# Designing an antibody Fv against a Butyricicoccus HPr domain-containing protein

Target, the HPr domain-containing protein: MKQFQYTITRDHGICCRSAAALAKISKEHGDCIEIKKGETSVSASRMMAVMWLNIRCGDTICVSADGENEASAVHSIRSYCAANL

Starting Fv, with heavy chain (HC) and light chain (LC) each numbered sequentially: VH: QVQLQQSGPGLVKPSQTLSLTCGISGDSITSTGVDWNWLRQSPSRGLEWLGRTFYQSKWQNDYAVSMKSRITINPDTSRNQFSLQLNSVTPEDTAVYYCARLAYRIGGDDAMAIDVWGRGTLVTVSS VL: QSVLTQPPSASGTPGQRVTISCSGSSSNIGLMGVNWYQQVPGKPPKLLIYYNDKRPSGVSDRFSGSKSGTSASLAISGLQSEDEADYYCEAYDERLGGLVFGGGTKLTVL

Co-folded model of the target and the binder:
Amino acid sequence: MKQFQYTITRDHGICCRSAAALAKISKEHGDCIEIKKGETSVSASRMMAVMWLNIRCGDTICVSADGENEASAVHSIRSYCAANL
Amino acid sequence: QVQLQQSGPGLVKPSQTLSLTCGISGDSITSTGVDWNWLRQSPSRGLEWLGRTFYQSKWQNDYAVSMKSRITINPDTSRNQFSLQLNSVTPEDTAVYYCARLAYRIGGDDAMAIDVWGRGTLVTVSS
Amino acid sequence: QSVLTQPPSASGTPGQRVTISCSGSSSNIGLMGVNWYQQVPGKPPKLLIYYNDKRPSGVSDRFSGSKSGTSASLAISGLQSEDEADYYCEAYDERLGGLVFGGGTKLTVL
């Protein structure tokens, strides 16, 4: 398992478009990615579940990947967060 | 099965506060993957979403932009219910008010839809 | 004006197929898809179709949905008298940060 924390800097947080992009990345890496806010964790492949997390600017999330593709998954999500969130 | 039971007065005078309560059976107000909503329906304005409350480590709320200055939605975990308060009402606030559960998974599918509605409470704002 | 646009009425005869349109935008239907609700007079709305084309348990396969770009359609085949109701489309709107509804379509079965 690999993981990292990220604090959201985008003013609107994780919106519909970001949730869709995260779901696409997760599906491309074998659905091994989870996003956690507080005590609640959801699969990143579930766009609507990520919307439910209600992630705002200034929130800190934990992204974890556990599986065959975990290294490439963490790399891809970390790069997306740095560029877009 | 999940059911929502609404209660509250059906007549409110202008400038007063509209107050309604929604009790939840068959589910917990702190359940993951759902949120608890108030909506209203009138002939002139149709169906309108008013706001939601939900629990993720703490209680969080969102309100419709048009309602933010007048609305409060309060969860009550001990009674498994949530309330609506709408301040400074006018006759334009006359409507059937619904509480509702929005689910983020339906039938195993990733979704975002209202799957349970209360029966509705007609609230008339009149002198 | 409703954020989502529906025709105010539709009609058909028993056994026929009727469609009800819903027009939205890239900030709602285009990203989040659409849900449909049926409201029989005197009752609350009931979920009929979720996420464009999916039926909850207990909803007849005579009801189907579709989405194209920022527009959606509800189809009712084998029209029956009990299908007489109001039909609402709904979507999450990213710009408004909440649910938005169509104005509703009153379906009459002739």
């Amino acid at each position: 398992m690999k993981q990292f924390q990220y604090t959201i800097t985008r003013d609107h947080g994780i919106c519909c478009r970001s949730a869709a992009a995260l779901a696409k990345i997760s599906k491309e890496h074998g659905d091994c990615i989870e996003i956690k806010k507080g005590e609640t964790s959801v699969s990143a492949s579930r766009m609507m579940a990520v919307m439910w997390l209600n992630i705002r600017c200034g929130d800190t999330i934990c992204v974890s990947a556990d599986g065959e593709n975990e290294a490439s998954a963490v790399h891809s999500i970390r790069s997306y967060c740095a560029a877009n969130l | 099965q999940v059911q929502l039971q609404q209660s509250g007065p059906g007549l409110v005078k202008p400038s007063q506060t509209l107050s309604l309560t929604c009790g939840i059976s068959g589910d917990s107000i702190t359940s993951t993957g759902v949120d608890w909503n108030w909506l209203r329906q009138s002939p002139s304005r149709g169906l309108e979403w008013l706001g939601r409350t939900f629990y993720q480590s703490k209680w969080q709320n969102d309100y419709a932009v048009s309602m933010k200055s007048r609305i409060t939605i309060n969860p009550d975990t001990s009674r498994n219910q949530f309330s609506l308060q709408l301040n400074s009402v006018t006759p334009e606030d006359t409507a059937v008010y619904y509480c509702a559960r929005l689910a983020y998974r339906i039938g195993g599918d990733d979704a975002m839809a209202i799957d349970v509605w209360g029966r509705g409470t007609l609230v008339t704002v009149s002198s | 004006q409703s954020v989502l646009t529906q025709p105010p009425s539709a009609s058909g005869t028993p056994g026929q197929r009727v469609t009800i349109s819903c027009s939205g935008s890239s900030s709602n239907i285009g990203l989040m898809g659409v849900n449909w609700y049926q409201q029989v007079p005197g009752k609350p709305p009931k979920l009929l179709i979720y996420y464009n084309d999916k039926r909850p348990s207990g909803v007849s396969d005579r009801f189907s949905g579709s989405k194209s770009g920022t527009s959606a359609s509800l189809a009712i085949s084998g029209l029956q008298s009990e299908d007489e109701a109001d039909y609402y489309c709904e979507a999450y709107d990213e710009r408004l940060g909440g649910l938005v509804f169509g104005g509703g379509t009153k379906l009459t079965v002739l």

Every structure and every gain, loss or tie described here is computed, not measured.

## Design 1: HC R52Q, Q60I and A111V

How do two swaps in CDR-H2 and one in CDR-H3 compare with the starting Fv, our first incumbent?

Result: The modelled interface deteriorates sharply, and no reliable pose emerges. In the incumbent, HC R52 lies near the like-charged target R56, HC Q60 hydrogen-bonds to target N54, and HC A111 grazes target M48. Isoleucine cannot make that hydrogen bond, but any of the swaps could be responsible.

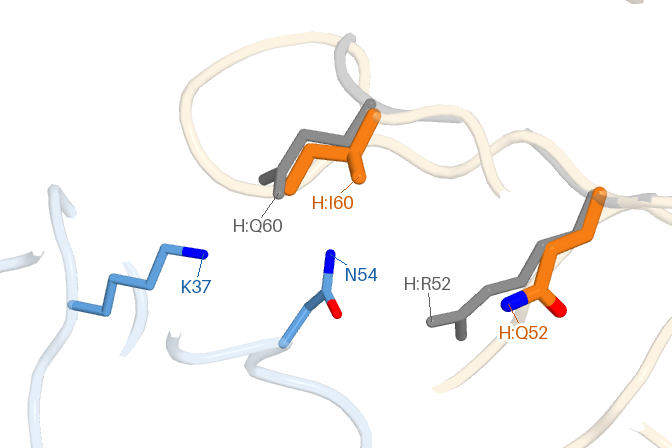
HC Q60I and R52Q overlaid on the incumbent's pose near target K37 and N54, with old side chains gray, new ones orange and target residues blue. Throughout, dashed lines are the polar contacts of just the one model drawn; a bond that most other predictions lack is treated as absent in the text.

## Design 2: HC Q60N and LC L31F

What follows from a shorter amide in CDR-H2 and an aromatic ring in CDR-L1?

Result: Computed binding goes up, making this the incumbent. HC N60 keeps the hydrogen bond to target N54. LC F31 retains leucine's contacts with target C16 and R17 and also reaches A20 and M47, plausibly covering more nonpolar helix surface. Meanwhile, HC Q56 trades its bond to the target W52 backbone for bonds to K37. The two swaps' contributions cannot be separated.

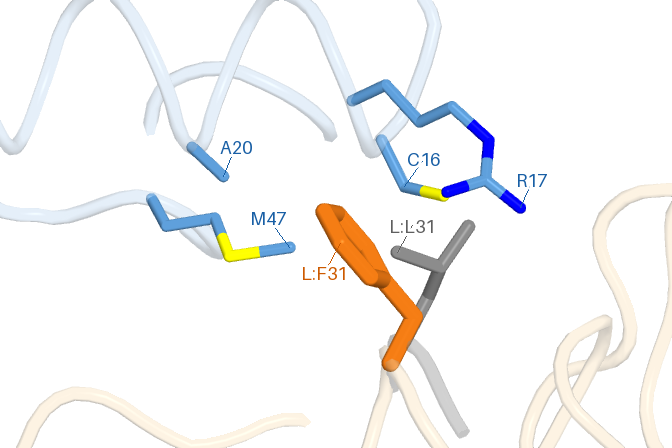
LC L31F with target C16, R17, A20 and M47.

## Design 3: HC R105Y, HC D110Y and LC Y92L

What happens with two tyrosines added to CDR-H3 and one removed from CDR-L3?

Result: The design scores far below the incumbent and has no dependable pose. HC R105 loses its like-charge pairing with target R46, but HC D110 loses the carboxylate that salt-bridges R46 and hydrogen-bonds to the backbone of target M47, M48 and A49. LC Y92 also gives up the ring that rests on target M51. The cause remains ambiguous.

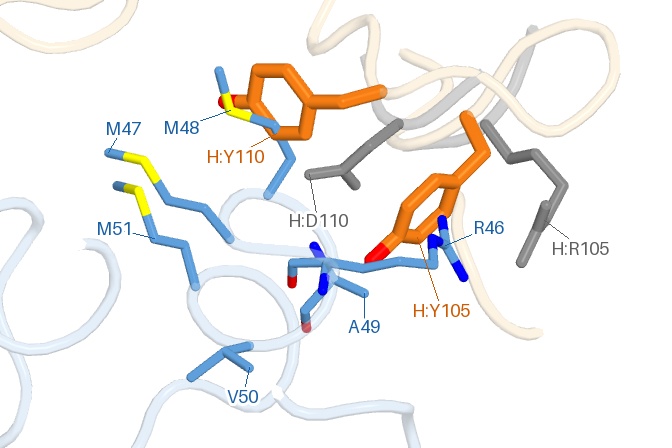
HC D110Y and R105Y overlaid on the incumbent's pose beside target R46 through M51.

## Design 4: HC D110L

What does leucine alone do at this CDR-H3 position?

Result: Computed binding drops steeply, with no trustworthy placement of the Fv. Target M47, M48 and A49 begin a helix, where exposed backbone NH groups welcome a negatively charged acceptor. Aspartate probably caps that helix while pairing with target R46. Leucine is similar in size but can do neither.

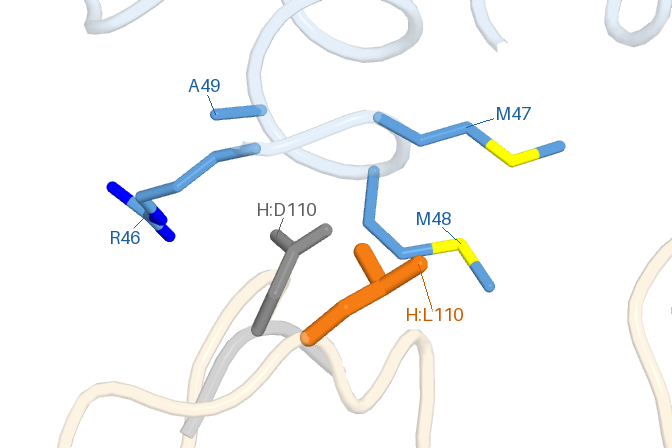
HC D110L overlaid on the incumbent's pose beside target R46 through A49.

## Design 5: HC S31L and D110S

How does leucine in CDR-H1 fare alongside serine in CDR-H3?

Result: The modelled interface deteriorates greatly, leaving the pose uncertain. Serine can cap helices, but it lacks the charge and reach of HC D110. HC S31 only brushes target W52, although leucine there could add a problem of its own.

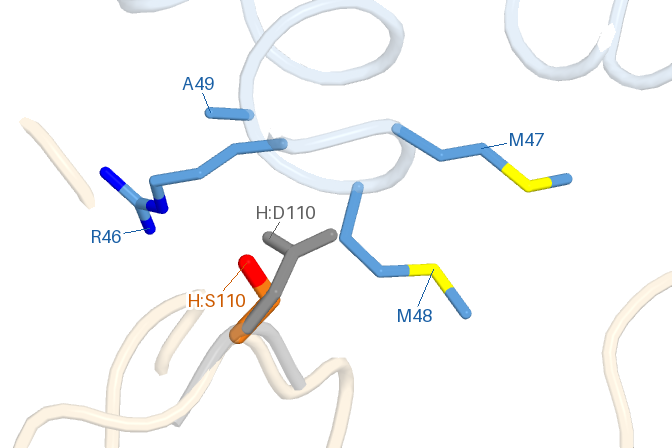
HC D110S overlaid on the incumbent's pose beside target R46 through A49.

## Design 6: HC S57W

What is the effect of tryptophan in CDR-H2?

Result: This design scores well below the incumbent, and the model cannot settle on a pose. HC S57 lightly touches target K37 and G38, where a strand becomes a loop. A bulky indole may not fit there, or may distort CDR-H2.

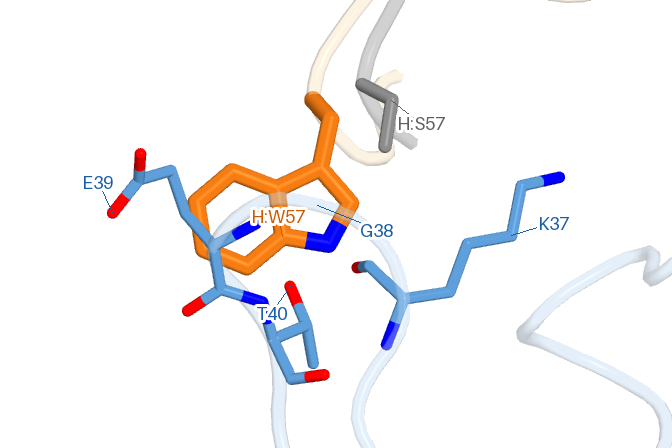
HC S57W overlaid on the incumbent's pose beside target K37 through T40.

## Design 7: HC T32R, G33L and Q56V

How do two larger side chains in CDR-H1 combine with a smaller one in CDR-H2?

Result: The modelled interface improves, and all three swaps enter the incumbent. HC R32 keeps threonine's contact with target W52 and adds a hydrogen bond to the S41 backbone. HC L33 packs against target A49 and W52, where glycine offered almost nothing. HC V56 gives up glutamine's bonds to target K37 and nestles against T40, W52 and L53.

Nearby, HC S57 now bonds to the target K37 backbone, and HC G108 replaces Y104 in a backbone hydrogen bond with target R46. HC F54 leaves target W52, and HC R105 stops packing against R46. More nonpolar coverage around W52 may explain the gain, though no swap is isolated.

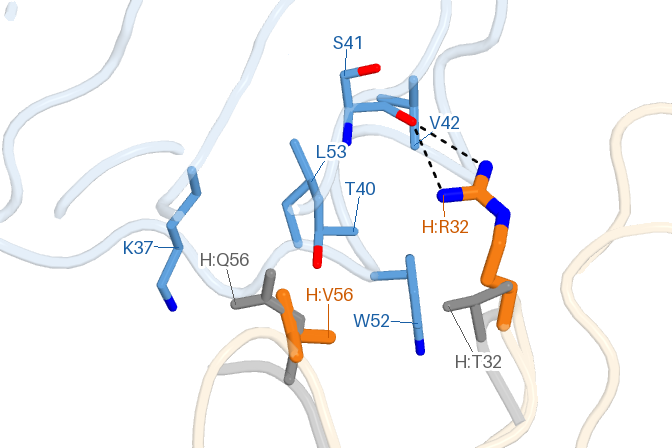
HC Q56V and T32R with target K37, T40, S41, V42, W52 and L53.

## Design 8: HC V34L and N61D

What comes of leucine in CDR-H1 and aspartate in CDR-H2?

Result: Computed binding is essentially unchanged, so the incumbent stays. HC residue 34 bonds to target W52 through its own backbone, which leucine preserves. HC D61, like the asparagine before it, only skims target R56 and forms no salt bridge.

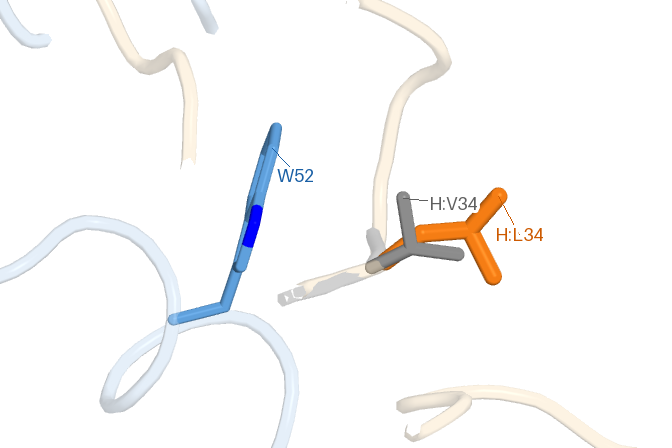
HC V34L with target W52.

## Design 9: HC S31Y and L33I

How does CDR-H1 respond to a tyrosine and an isoleucine?

Result: Computed binding goes down heavily, and no convincing pose remains. Isoleucine branches closer to the backbone than leucine and may not reproduce the fit of HC L33 against target A49 and W52. Tyrosine could also crowd a site where HC S31 scarcely meets W52.

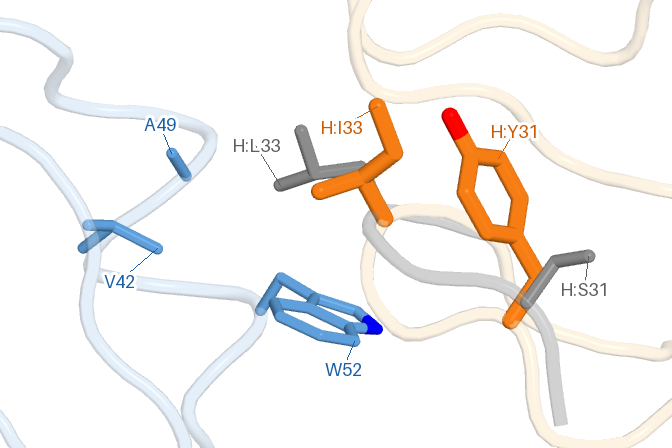
HC L33I and S31Y overlaid on the incumbent's pose near target V42, A49 and W52.

## Design 10: HC L33E, HC D110F and LC F31E

What happens when CDR-H1 and CDR-L1 each gain an acid and CDR-H3 loses one?

Result: The design scores far below the incumbent, without a reliable pose. Glutamates replace HC L33, which covers target A49 and W52, and LC F31, which covers C16, R17, A20 and M47. Phenylalanine cannot accept the hydrogen bonds of HC D110. Each swap is a plausible liability.

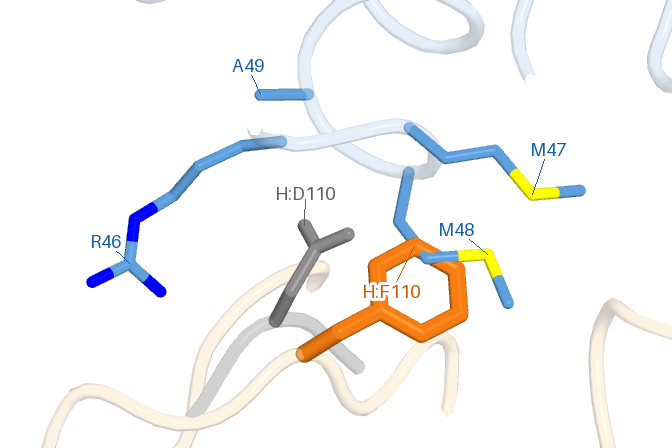
HC D110F overlaid on the incumbent's pose beside target R46 through A49.

## Design 11: HC L33F and D109E

What do phenylalanine in CDR-H1 and a longer acid in CDR-H3 bring?

Result: The modelled interface deteriorates. HC F33 adds target V42 to leucine's contacts with A49 and W52, but HC D110 loses its bond to the A49 backbone. HC E109 has no lasting contact, whereas aspartate grazed target R46. Extra contact does not guarantee a better fit.

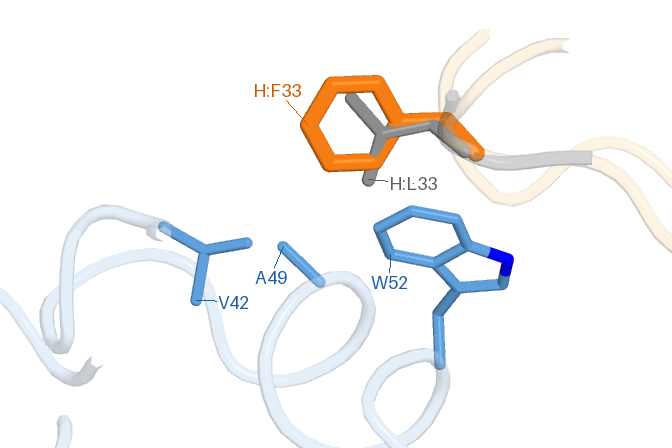
HC L33F with target V42, A49 and W52.

## Design 12: HC L33I and V34N

How do these neighboring CDR-H1 swaps fare together?

Result: Computed binding falls a long way, and the Fv adopts a different pose. HC I33 lies against target R46 instead of A49 and W52, while HC N34 lacks valine's backbone bond to W52. Isoleucine recurs from design 9, which casts suspicion on it, but asparagine may also unsettle the loop.

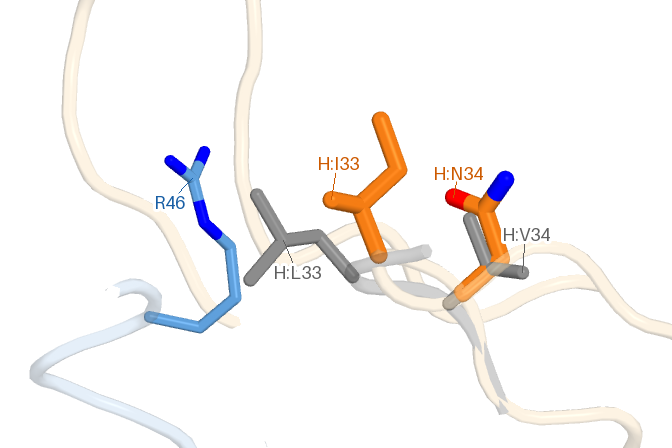
HC L33I and V34N near target R46, with the old binder overlaid on this design's pose.

## Design 13: HC D109Y, D110N and A111M

What follows from three consecutive swaps in CDR-H3?

Result: The modelled interface deteriorates severely, with no dependable pose. HC D109 and A111 only brush target R46 and M48, respectively, and both become bulkier. Asparagine resembles HC D110 in shape but is neutral, so it may cap the target helix less well. The accompanying swaps prevent a clean test of charge.

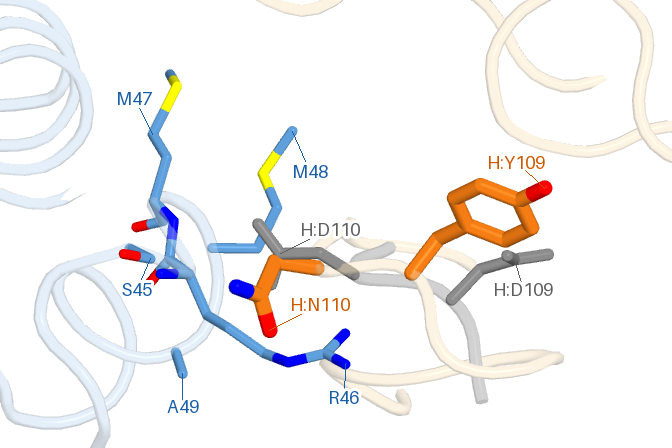
HC D110N and D109Y overlaid on the incumbent's pose beside target S45 through A49.

## Design 14: HC L33F and G108S

What does phenylalanine in CDR-H1 do when paired with serine in CDR-H3?

Result: This design scores below the incumbent. HC S108 preserves glycine's backbone bond with target R46, and HC F33 again adds V42 to A49 and W52. HC S57 gains bonds to target E39 and T40, but HC N60 loses N54 and HC D110 loses A49. With design 11, this suggests that the ring fits less well than leucine, although it is never tested alone.

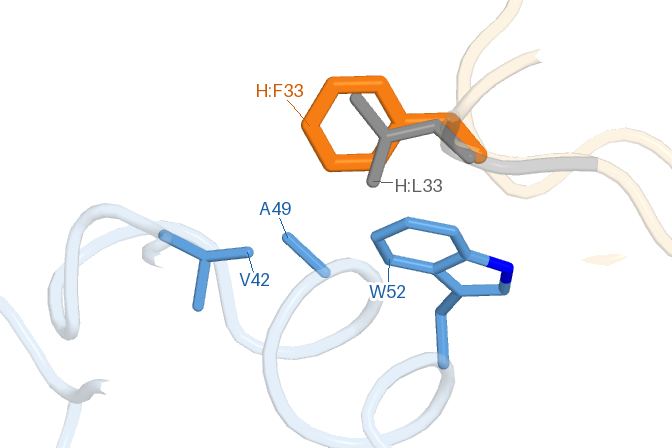
HC L33F beside target V42, A49 and W52.

## Design 15: HC V34I

What does one extra carbon do at this CDR-H1 position?

Result: The design scores about level with the incumbent, which is retained. Isoleucine keeps the backbone bond to target W52, as valine and leucine do. The position appears tolerant of these aliphatic side chains.

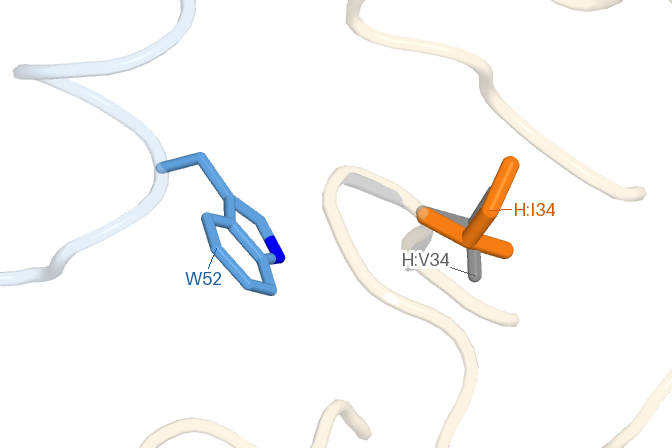
HC V34I with target W52.

## Design 16: HC R52E

What is the effect of reversing a charge in CDR-H2?

Result: Computed binding goes down sharply, and the pose changes. HC R52 only lightly touches target N54 in the incumbent, whereas E52 forms a salt bridge with target R17 in the new arrangement. Arginine's sparse contact does not explain the loss; it may support the binder's own loops.

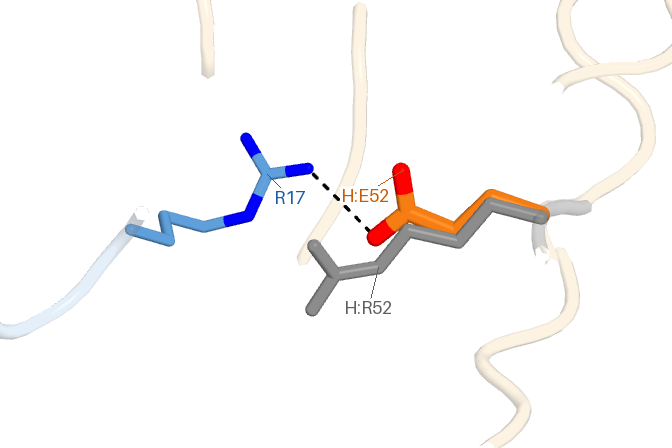
HC R52E near target R17, with the old binder overlaid on this design's pose.

## Design 17: HC V56L, HC D110L and LC Y51L

How do leucines in CDR-H2, CDR-H3 and CDR-L2 perform together?

Result: The modelled interface deteriorates greatly, and the pose is unresolved. HC D110L again removes the likely helix cap and, judging by design 4, could suffice. That obscures any effect of replacing HC V56, against target T40, W52 and L53, or LC Y51, against M48.

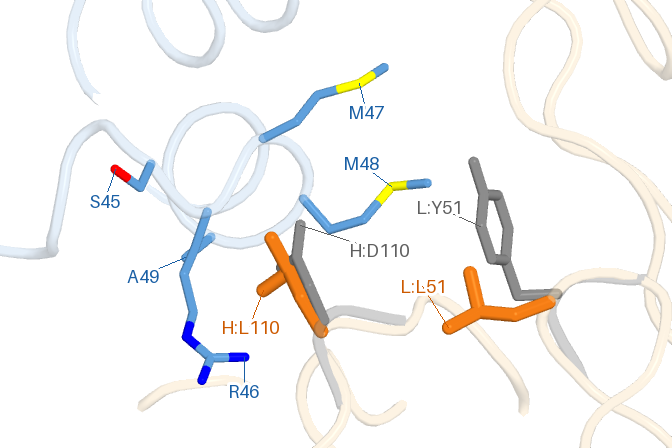
HC D110L and LC Y51L overlaid on the incumbent's pose beside target S45 through A49.

## Design 18: HC D35A

What happens when alanine replaces an acid in CDR-H1?

Result: Computed binding goes up, and this becomes the incumbent. HC D35 only grazes target W52, and alanine makes no lasting contact. HC D110 gains packing against target M47 but loses its A49 bond, so losing that bond need not be costly. LC Y51 stops packing against target M48. These shifts do not clearly explain the gain; removing a charge near a nonpolar surface may help.

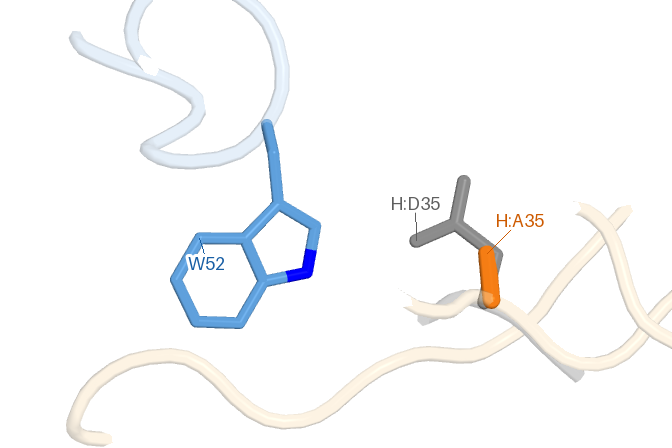
HC D35A with target W52.

## What the predictions favor

Design 18 is the best overall, scoring far above the starting Fv with a confidently modelled interface. It carries HC T32R, G33L, D35A, Q56V and Q60N, plus LC L31F.

Final sequence: VH: QVQLQQSGPGLVKPSQTLSLTCGISGDSITSRLVAWNWLRQSPSRGLEWLGRTFYVSKWNNDYAVSMKSRITINPDTSRNQFSLQLNSVTPEDTAVYYCARLAYRIGGDDAMAIDVWGRGTLVTVSS VL: QSVLTQPPSASGTPGQRVTISCSGSSSNIGFMGVNWYQQVPGKPPKLLIYYNDKRPSGVSDRFSGSKSGTSASLAISGLQSEDEADYYCEAYDERLGGLVFGGGTKLTVL

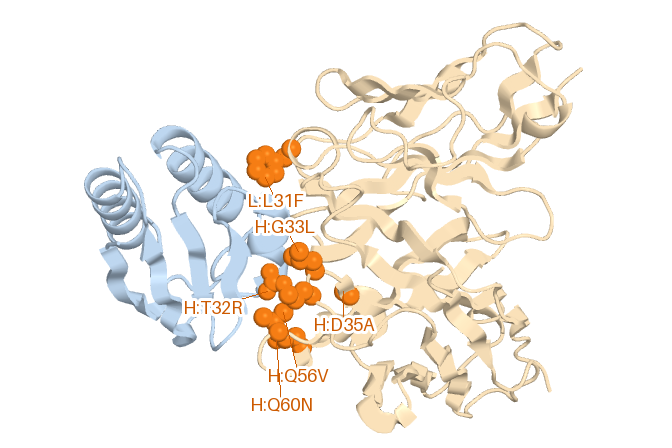
The final complex, with the target pale blue, the binder pale orange and side chains that differ from the start as orange spheres.

The predictions favor aspartate at HC 110, bonding to the backbone where the target's M47 helix begins. Every design that replaces it scores far lower, although only leucine is tested alone.

They also favor nonpolar coverage of that helix. HC L33, V56 and Y104 surround target W52, while HC Y104, HC M112 and LC M32 cover M48. LC M32 and Y92 meet target M51, and aromatic LC F31 spans M47 and the helix bearing C16, R17 and A20. Leucine looks best among the residues tried at HC 33, whereas HC 34 accepts valine, leucine or isoleucine.

Polar partners complete the modelled interface: HC R32 and S57 bond to the backbone of target S41 and K37, HC N60 bonds to N54, and HC D62 and LC E94 form salt bridges with R56 and R17, respectively.

The predictions favor alanine over aspartate at HC 35, and argue against tryptophan at HC 57, glutamate at HC 52 and giving up the HC 110 carboxylate.